We begin with a nanobody that sits against mouse Josephin-2 using all three of its binding loops, CDR1, CDR2 and CDR3.

Target sequence: MSQAPEARPSPPSVYHERQRLELCAVHALNNVLQEQLFSQEAADEICKRLAPDSRLNPHRSLLGTGNYDVNVIMAALQGLGLAAVWWDRRRPLSQLALPQVLGLILNLPSPVSLGLLSLPLRRRHWVALRQVDGIYYNLDSKLRAPEALGDEDGVRTFLAAALAQGLCEVLLVVTKEVEEAGCWLNTS

Starting nanobody: QVQLVESGGALVQPGGSLRLSCAASGRTSSISIVRWYRQAPGKEREWVAYILYIDGSTLYEDSVKGRFTISRDDARNTVYLQMNSLKPEDTAVYYCAAWATIGKQLPAYWGQGTQVTVSS

Here is the predicted structure of the unmutated complex.
Amino acid sequence: MSQAPEARPSPPSVYHERQRLELCAVHALNNVLQEQLFSQEAADEICKRLAPDSRLNPHRSLLGTGNYDVNVIMAALQGLGLAAVWWDRRRPLSQLALPQVLGLILNLPSPVSLGLLSLPLRRRHWVALRQVDGIYYNLDSKLRAPEALGDEDGVRTFLAAALAQGLCEVLLVVTKEVEEAGCWLNTS
Amino acid sequence: QVQLVESGGALVQPGGSLRLSCAASGRTSSISIVRWYRQAPGKEREWVAYILYIDGSTLYEDSVKGRFTISRDDARNTVYLQMNSLKPEDTAVYYCAAWATIGKQLPAYWGQGTQVTVSS
Repeated sequence: MSQAPEARPSPPSVYHERQRLELCAVHALNNVLQEQLFSQEAADEICKRLAPDSRLNPHRSLLGTGNYDVNVIMAALQGLGLAAVWWDRRRPLSQLALPQVLGLILNLPSPVSLGLLSLPLRRRHWVALRQVDGIYYNLDSKLRAPEALGDEDGVRTFLAAALAQGLCEVLLVVTKEVEEAGCWLNTS
Repeated sequence: QVQLVESGGALVQPGGSLRLSCAASGRTSSISIVRWYRQAPGKEREWVAYILYIDGSTLYEDSVKGRFTISRDDARNTVYLQMNSLKPEDTAVYYCAAWATIGKQLPAYWGQGTQVTVSS
């Protein structure tokens, strides 16, 4: 844990970006990776490579809602030797081999909180989950600080609740080696 | 494990040039990205430039764009930062950092830094 040598290892060895809404994909990437590896400029360069003949950025939503699509996240991870694997929501979460994944990126409906009864707007929000020093955290960039989820059971409980609300999509962030081995899934 | 050693820092006059080296050893085939950072006295460390190993793509922080060039020599396991048109505000300790895929994780490795001083 270096950093420049400070630090930090007071509990917050946990990197957490808080942010404005239109960059939540960039923040989820940096939060799951635990380092500011991506900026808006870097994400825009990825978008240009995905659609090189376009004068518009088709991988970025208009007016700052849902600022980058999943293909940008997948390409960013691929550039680092990582991969994103969709979790099949039909599978029991007991089959998810959490120790094999580097972290998770969730796509959630973004509730405008009129209590919990309002219909979600068409906004989608990217959220990182990651284990740091043995504890899983919700690193949602909208939070003031990381939210401790606890151990694997805590994460499975959080994921089960998110999936039960519908319109939740889960990406597993893994190394290419783990993706090829398929060991993120316990099927036996 | 990856070890990084920076070199090439020196005192130069404004407008001058330097080339920094970041020599890597250990499991260098696992490196995914190398980034240069700098930290001026009393300021937070900031990124400067990076190079992705998968395809050689580079990106530069705005204040150095057009003046600095990051490059890679695979045969020597070394990443360079060519710094041209140096200004007093480029004075800092320069660090290289590498992220490498090791098993299930993407750990970071840091060098010890090399001092660059730009003054007349």

Every structure and binding change here is computed rather than measured. Numbering is sequential along each chain and follows no antibody scheme.

At the centre of the site is target Leu80, surrounded by binder Ser32, Ile33 and Leu106. Beside it, binder Arg35 and Trp99 cover target Leu37. CDR2 runs along the helical surface from target Gly79 to Glu41, where binder Lys65 adds a salt bridge, while CDR3 reaches toward target Gln100, Arg130 and Thr175. Each variant mutates the nanobody and is compared with the baseline, the best design so far.

## Tryptophan 99 to asparagine

This CDR3 tryptophan lies against target Glu35 and Leu37. With asparagine in its place, predicted affinity is retained, and the baseline stands.

Asn99 gives up the ring's packing but hydrogen bonds to target Glu35, which also gains a salt bridge from binder Arg35. These polar contacts plausibly make up for the lost surface.

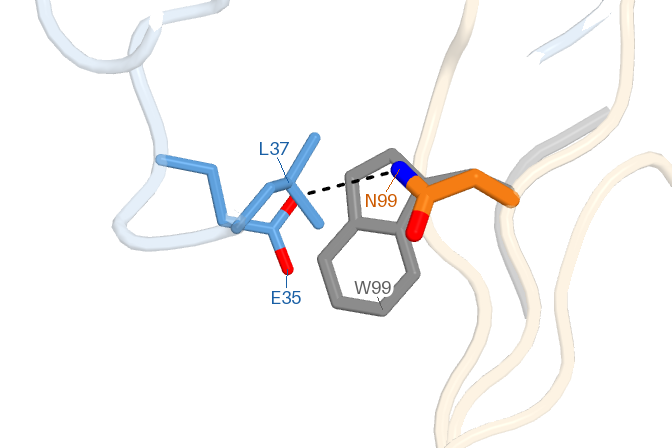
Tryptophan 99 (old side chain, gray) to asparagine (new side chain, orange), with target Glu35 and Leu37 (blue). Each close-up shows one of several predicted models, with close polar atoms joined by dashes; some don't hold up in repeat predictions, and the text doesn't count them.

## Threonine 101 to leucine

Further along CDR3, Thr101 touches target Gly81 and Thr175. Per the model, binding after the change to leucine moves neither up nor down, so threonine stays.

Leu101 meets target Gly81 and Leu82, and binder Gly103 loses its backbone hydrogen bond to target Thr175. Gains and losses seem to cancel.

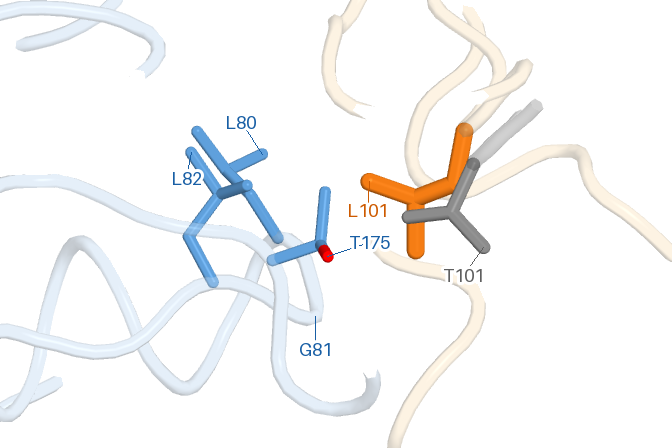
Threonine 101 to leucine, with target Leu80, Gly81, Leu82 and Thr175.

## Isoleucine 54 to asparagine

In CDR2, Ile54 rests on target Gln78 and Gly79. In silico, asparagine here should not alter affinity much, and it is not carried forward.

Asn54 keeps both contacts and adds a hydrogen bond to the backbone of target Gln78. An amide must give up water to make such a bond, which may explain the lack of net gain.

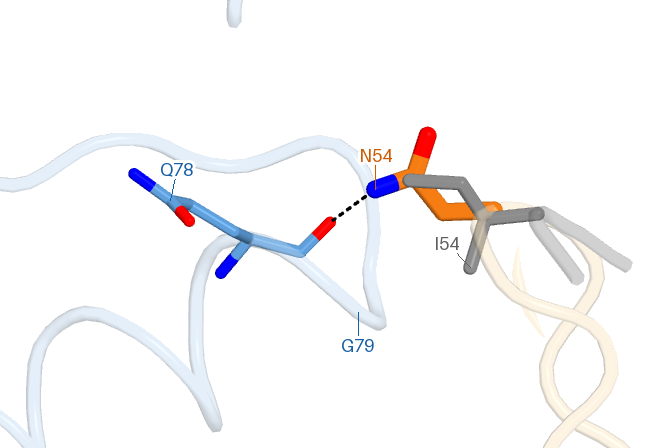
Isoleucine 54 to asparagine, with target Gln78 and Gly79.

## Glycine 103 to aspartate

Gly103, in CDR3, hydrogen bonds through its backbone to target Thr175. The computed effect of aspartate is favorable for binding, and this variant becomes the baseline.

Yet Asp103 has no lasting contact with the target, and the only addition is binder Gln105 settling against target Leu102. The contacts do not really explain the gain, though replacing a flexible glycine might steady the loop.

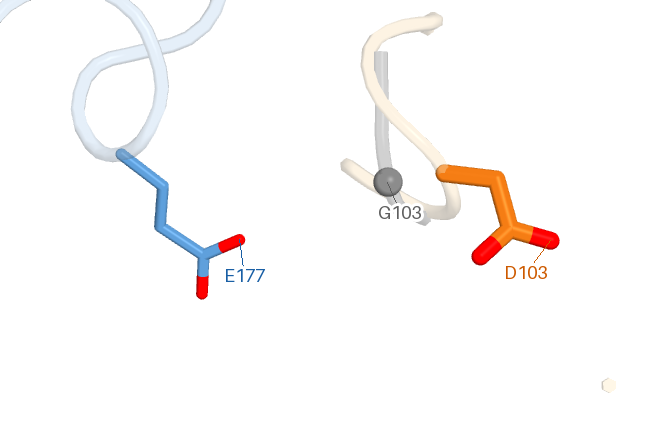
Glycine 103 to aspartate, with target Glu177.

## Threonine 101 to proline

In this baseline, binder Thr101 touches target Gly81. With proline there, modelled affinity is about the same, and we keep threonine.

Pro101 contacts target Gly81 and Thr175. Binder Asp103 recovers the backbone bond to Thr175 but also sits near the like charge of target Glu177, which could offset the benefit.

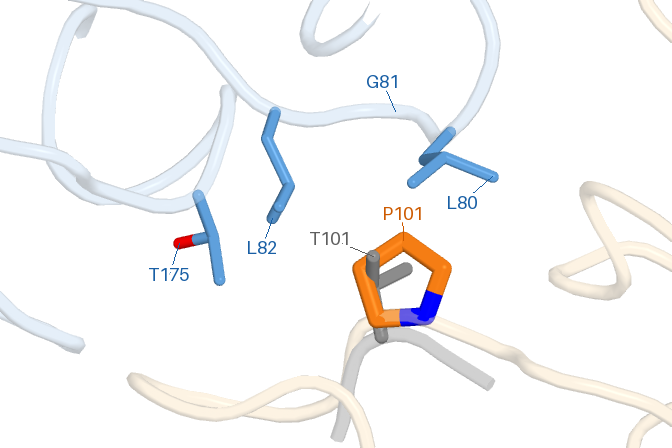
Threonine 101 to proline, with target Leu80, Gly81, Leu82 and Thr175.

## Isoleucine 33 to phenylalanine

Now to CDR1, where Ile33 leans on target Leu80. Per the model, binding with phenylalanine moves sharply downward, and the mutation is dropped.

The nanobody can no longer be placed reliably, so we have no new contacts to read. A rigid aromatic ring may simply not fit beside target Leu37 and Leu80.

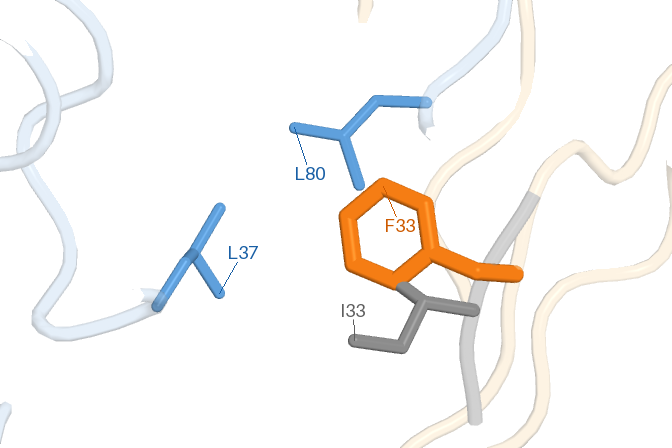
Isoleucine 33 to phenylalanine, with target Leu37 and Leu80.

## Glutamine 105 to glutamate

Gln105, in CDR3, currently lies against target Leu102. In silico, glutamate should probably lower affinity, so the baseline is unchanged.

Glu105 forms a salt bridge with target Arg130 but leaves Leu102, and binder Lys104 loses touch with target Val178. The new charge pair may not repay that lost packing.

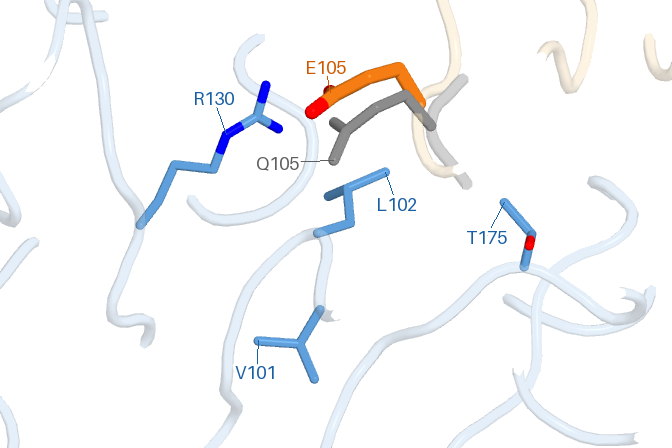
Glutamine 105 to glutamate, with target Val101, Leu102, Arg130 and Thr175.

## Valine 34 to methionine

Val34 sits between two contacting CDR1 residues but makes no persistent target contact itself. The predicted effect of methionine is strongly unfavorable for binding, and valine stays.

No dependable arrangement of the complex emerges. This position usually points into a nanobody's core, so a longer side chain could displace its neighbours from within.

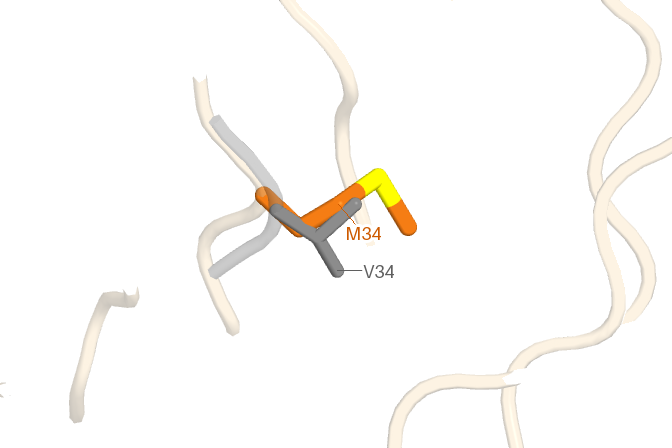
Valine 34 to methionine, with no target residue near enough to draw.

## Lysine 104 to histidine

Lys104, in CDR3, lies along target Gln100 and Val178. With histidine, predicted affinity is greatly diminished, and we keep lysine.

His104 holds both contacts and even hydrogen bonds to target Gln100. However, binder Gln105 comes off target Leu102, and binder Leu106 comes off target Leu80. Accommodating the ring perhaps disturbs the rest of the loop.

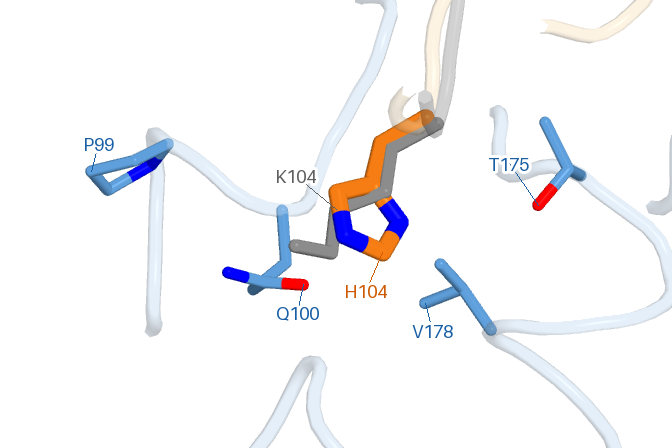
Lysine 104 to histidine, with target Pro99, Gln100, Thr175 and Val178.

## Alanine 108 to lysine

Near the end of CDR3, Ala108 has no regular partner on the target. Per the model, binding with lysine moves upward, and Lys108 joins Asp103 in the baseline.

The lysine forms a salt bridge with target Glu35. Its length and positive charge likely let it reach this acid while leaving the other contacts intact.

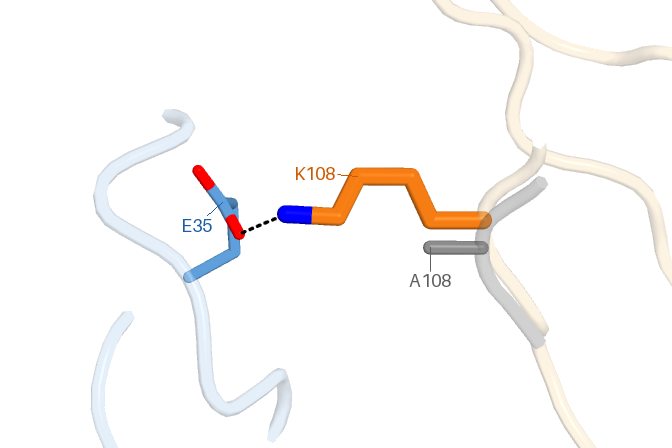
Alanine 108 to lysine, with target Glu35.

## Isoleucine 33 to methionine

We return to binder Ile33 and its contact with target Leu80. In silico, methionine should raise affinity slightly, and it enters the baseline.

Met33 touches both target Leu37 and Leu80, although a few contacts elsewhere lapse. A flexible, unbranched chain can presumably follow a hydrophobic surface that phenylalanine's ring cannot.

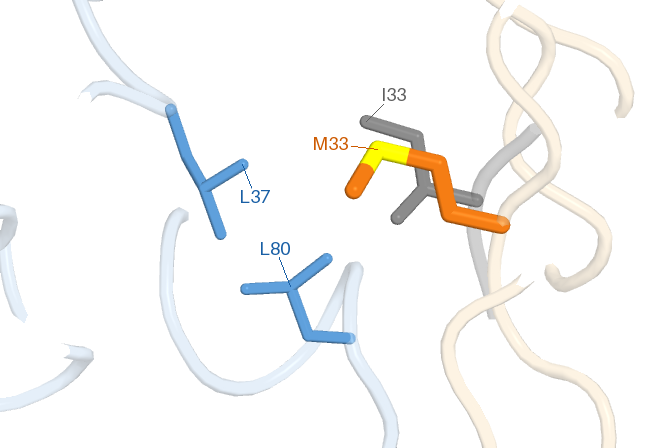
Isoleucine 33 to methionine, with target Leu37 and Leu80.

## Tryptophan 99 to valine

Binder Trp99 still covers target Glu35 and Leu37. The computed effect of valine is highly unfavorable for binding, so tryptophan remains.

The model finds no convincing placement for this variant. Asparagine is tolerated here on an earlier baseline, so size alone is an unlikely explanation. Valine may fail because it offers neither a broad ring nor a polar group for target Glu35.

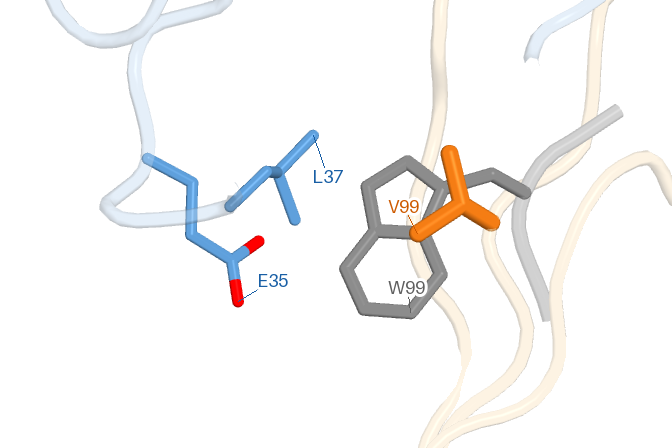
Tryptophan 99 to valine, with target Glu35 and Leu37.

## Leucine 52 to isoleucine

Leu52, in CDR2, only grazes target Gly79 and Leu80. With isoleucine, predicted affinity holds level, and the baseline stands.

Ile52 rests more steadily on target Gly79, while binder Ile54 lets go of target Gln78. This looks like an even exchange.

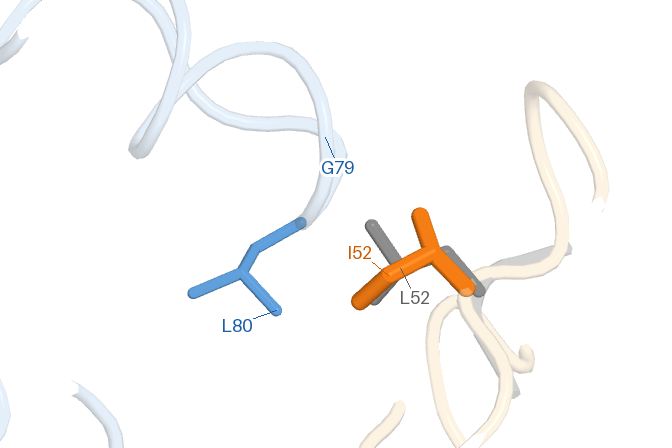
Leucine 52 to isoleucine, with target Gly79 and Leu80.

## Lysine 108 to asparagine

Binder Lys108 lies against target Glu35 and pairs with its charge. Per the model, binding with asparagine falls steeply, and lysine is kept.

The resulting complex is too uncertain to inspect. Asparagine is short and neutral, so, like the original alanine, it cannot form the salt bridge, which likely accounts for at least part of the drop.

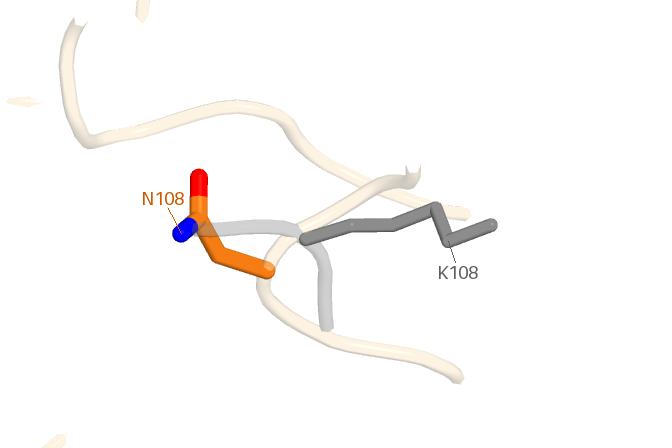
Lysine 108 to asparagine, with the old binder overlaid on the new pose and no target residue near enough to draw.

## Glutamine 105 to glutamate, on a different baseline

With Met33 and Lys108 in the binder, Gln105 now hydrogen bonds to target Arg130 and no longer touches target Leu102. In silico, glutamate should leave affinity about where it is, so glutamine stays.

The hydrogen bond becomes a salt bridge, while binder Trp99 loses contact with target Glu35. The mutation may cost less this time because there is no Leu102 contact to surrender, but on neither baseline does the charge bring a predicted gain.

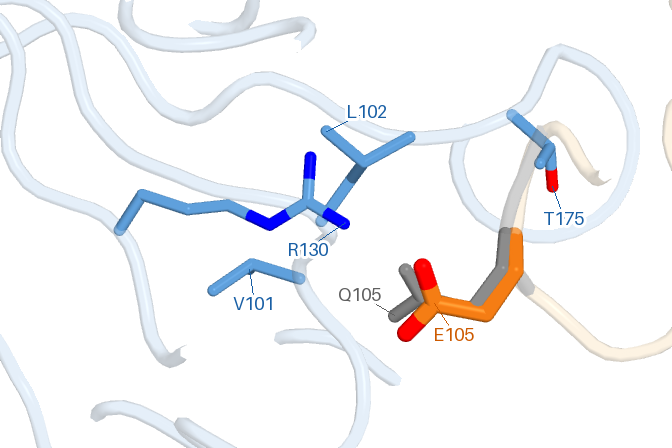
Glutamine 105 to glutamate, with target Val101, Leu102, Arg130 and Thr175.

## What the predictions favor

The best design carries glycine 103 to aspartate, alanine 108 to lysine and isoleucine 33 to methionine. It is predicted to bind far better than the start, and its interface is modelled with confidence.

Final nanobody: QVQLVESGGALVQPGGSLRLSCAASGRTSSISMVRWYRQAPGKEREWVAYILYIDGSTLYEDSVKGRFTISRDDARNTVYLQMNSLKPEDTAVYYCAAWATIDKQLPKYWGQGTQVTVSS

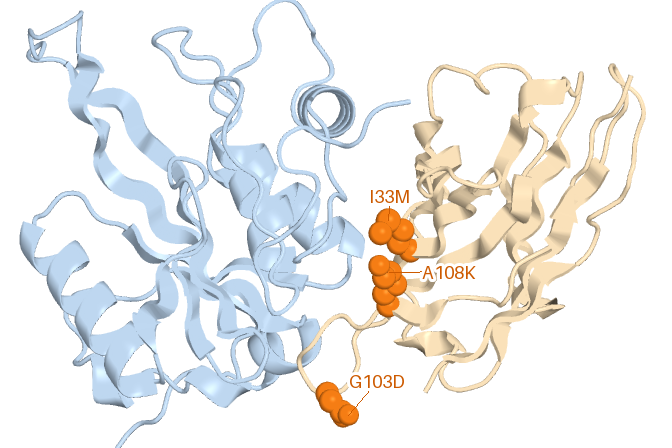
The final complex, with the target pale blue, the binder pale orange and the side chains that differ from the start as orange spheres.

The predictions favor a binder that covers target Leu37 and Leu80 with an aliphatic side chain at position 33, preferably flexible methionine, and meets target Glu35 with a long, positive one at 108. They prefer aspartate to glycine at binder position 103, possibly for loop shape, and lysine to histidine at 104, against target Gln100 and Val178. Binder position 99 appears to need either broad packing or a hydrogen-bonding group, while 52, 54 and 101 tolerate the mutations tried.

They argue against phenylalanine at binder position 33, methionine at 34, valine at 99 and losing the lysine at 108. Nor do they reward every added polar bond, as positions 54, 104 and 105 show. On this surface, a new salt bridge looks most useful when the existing packing survives it.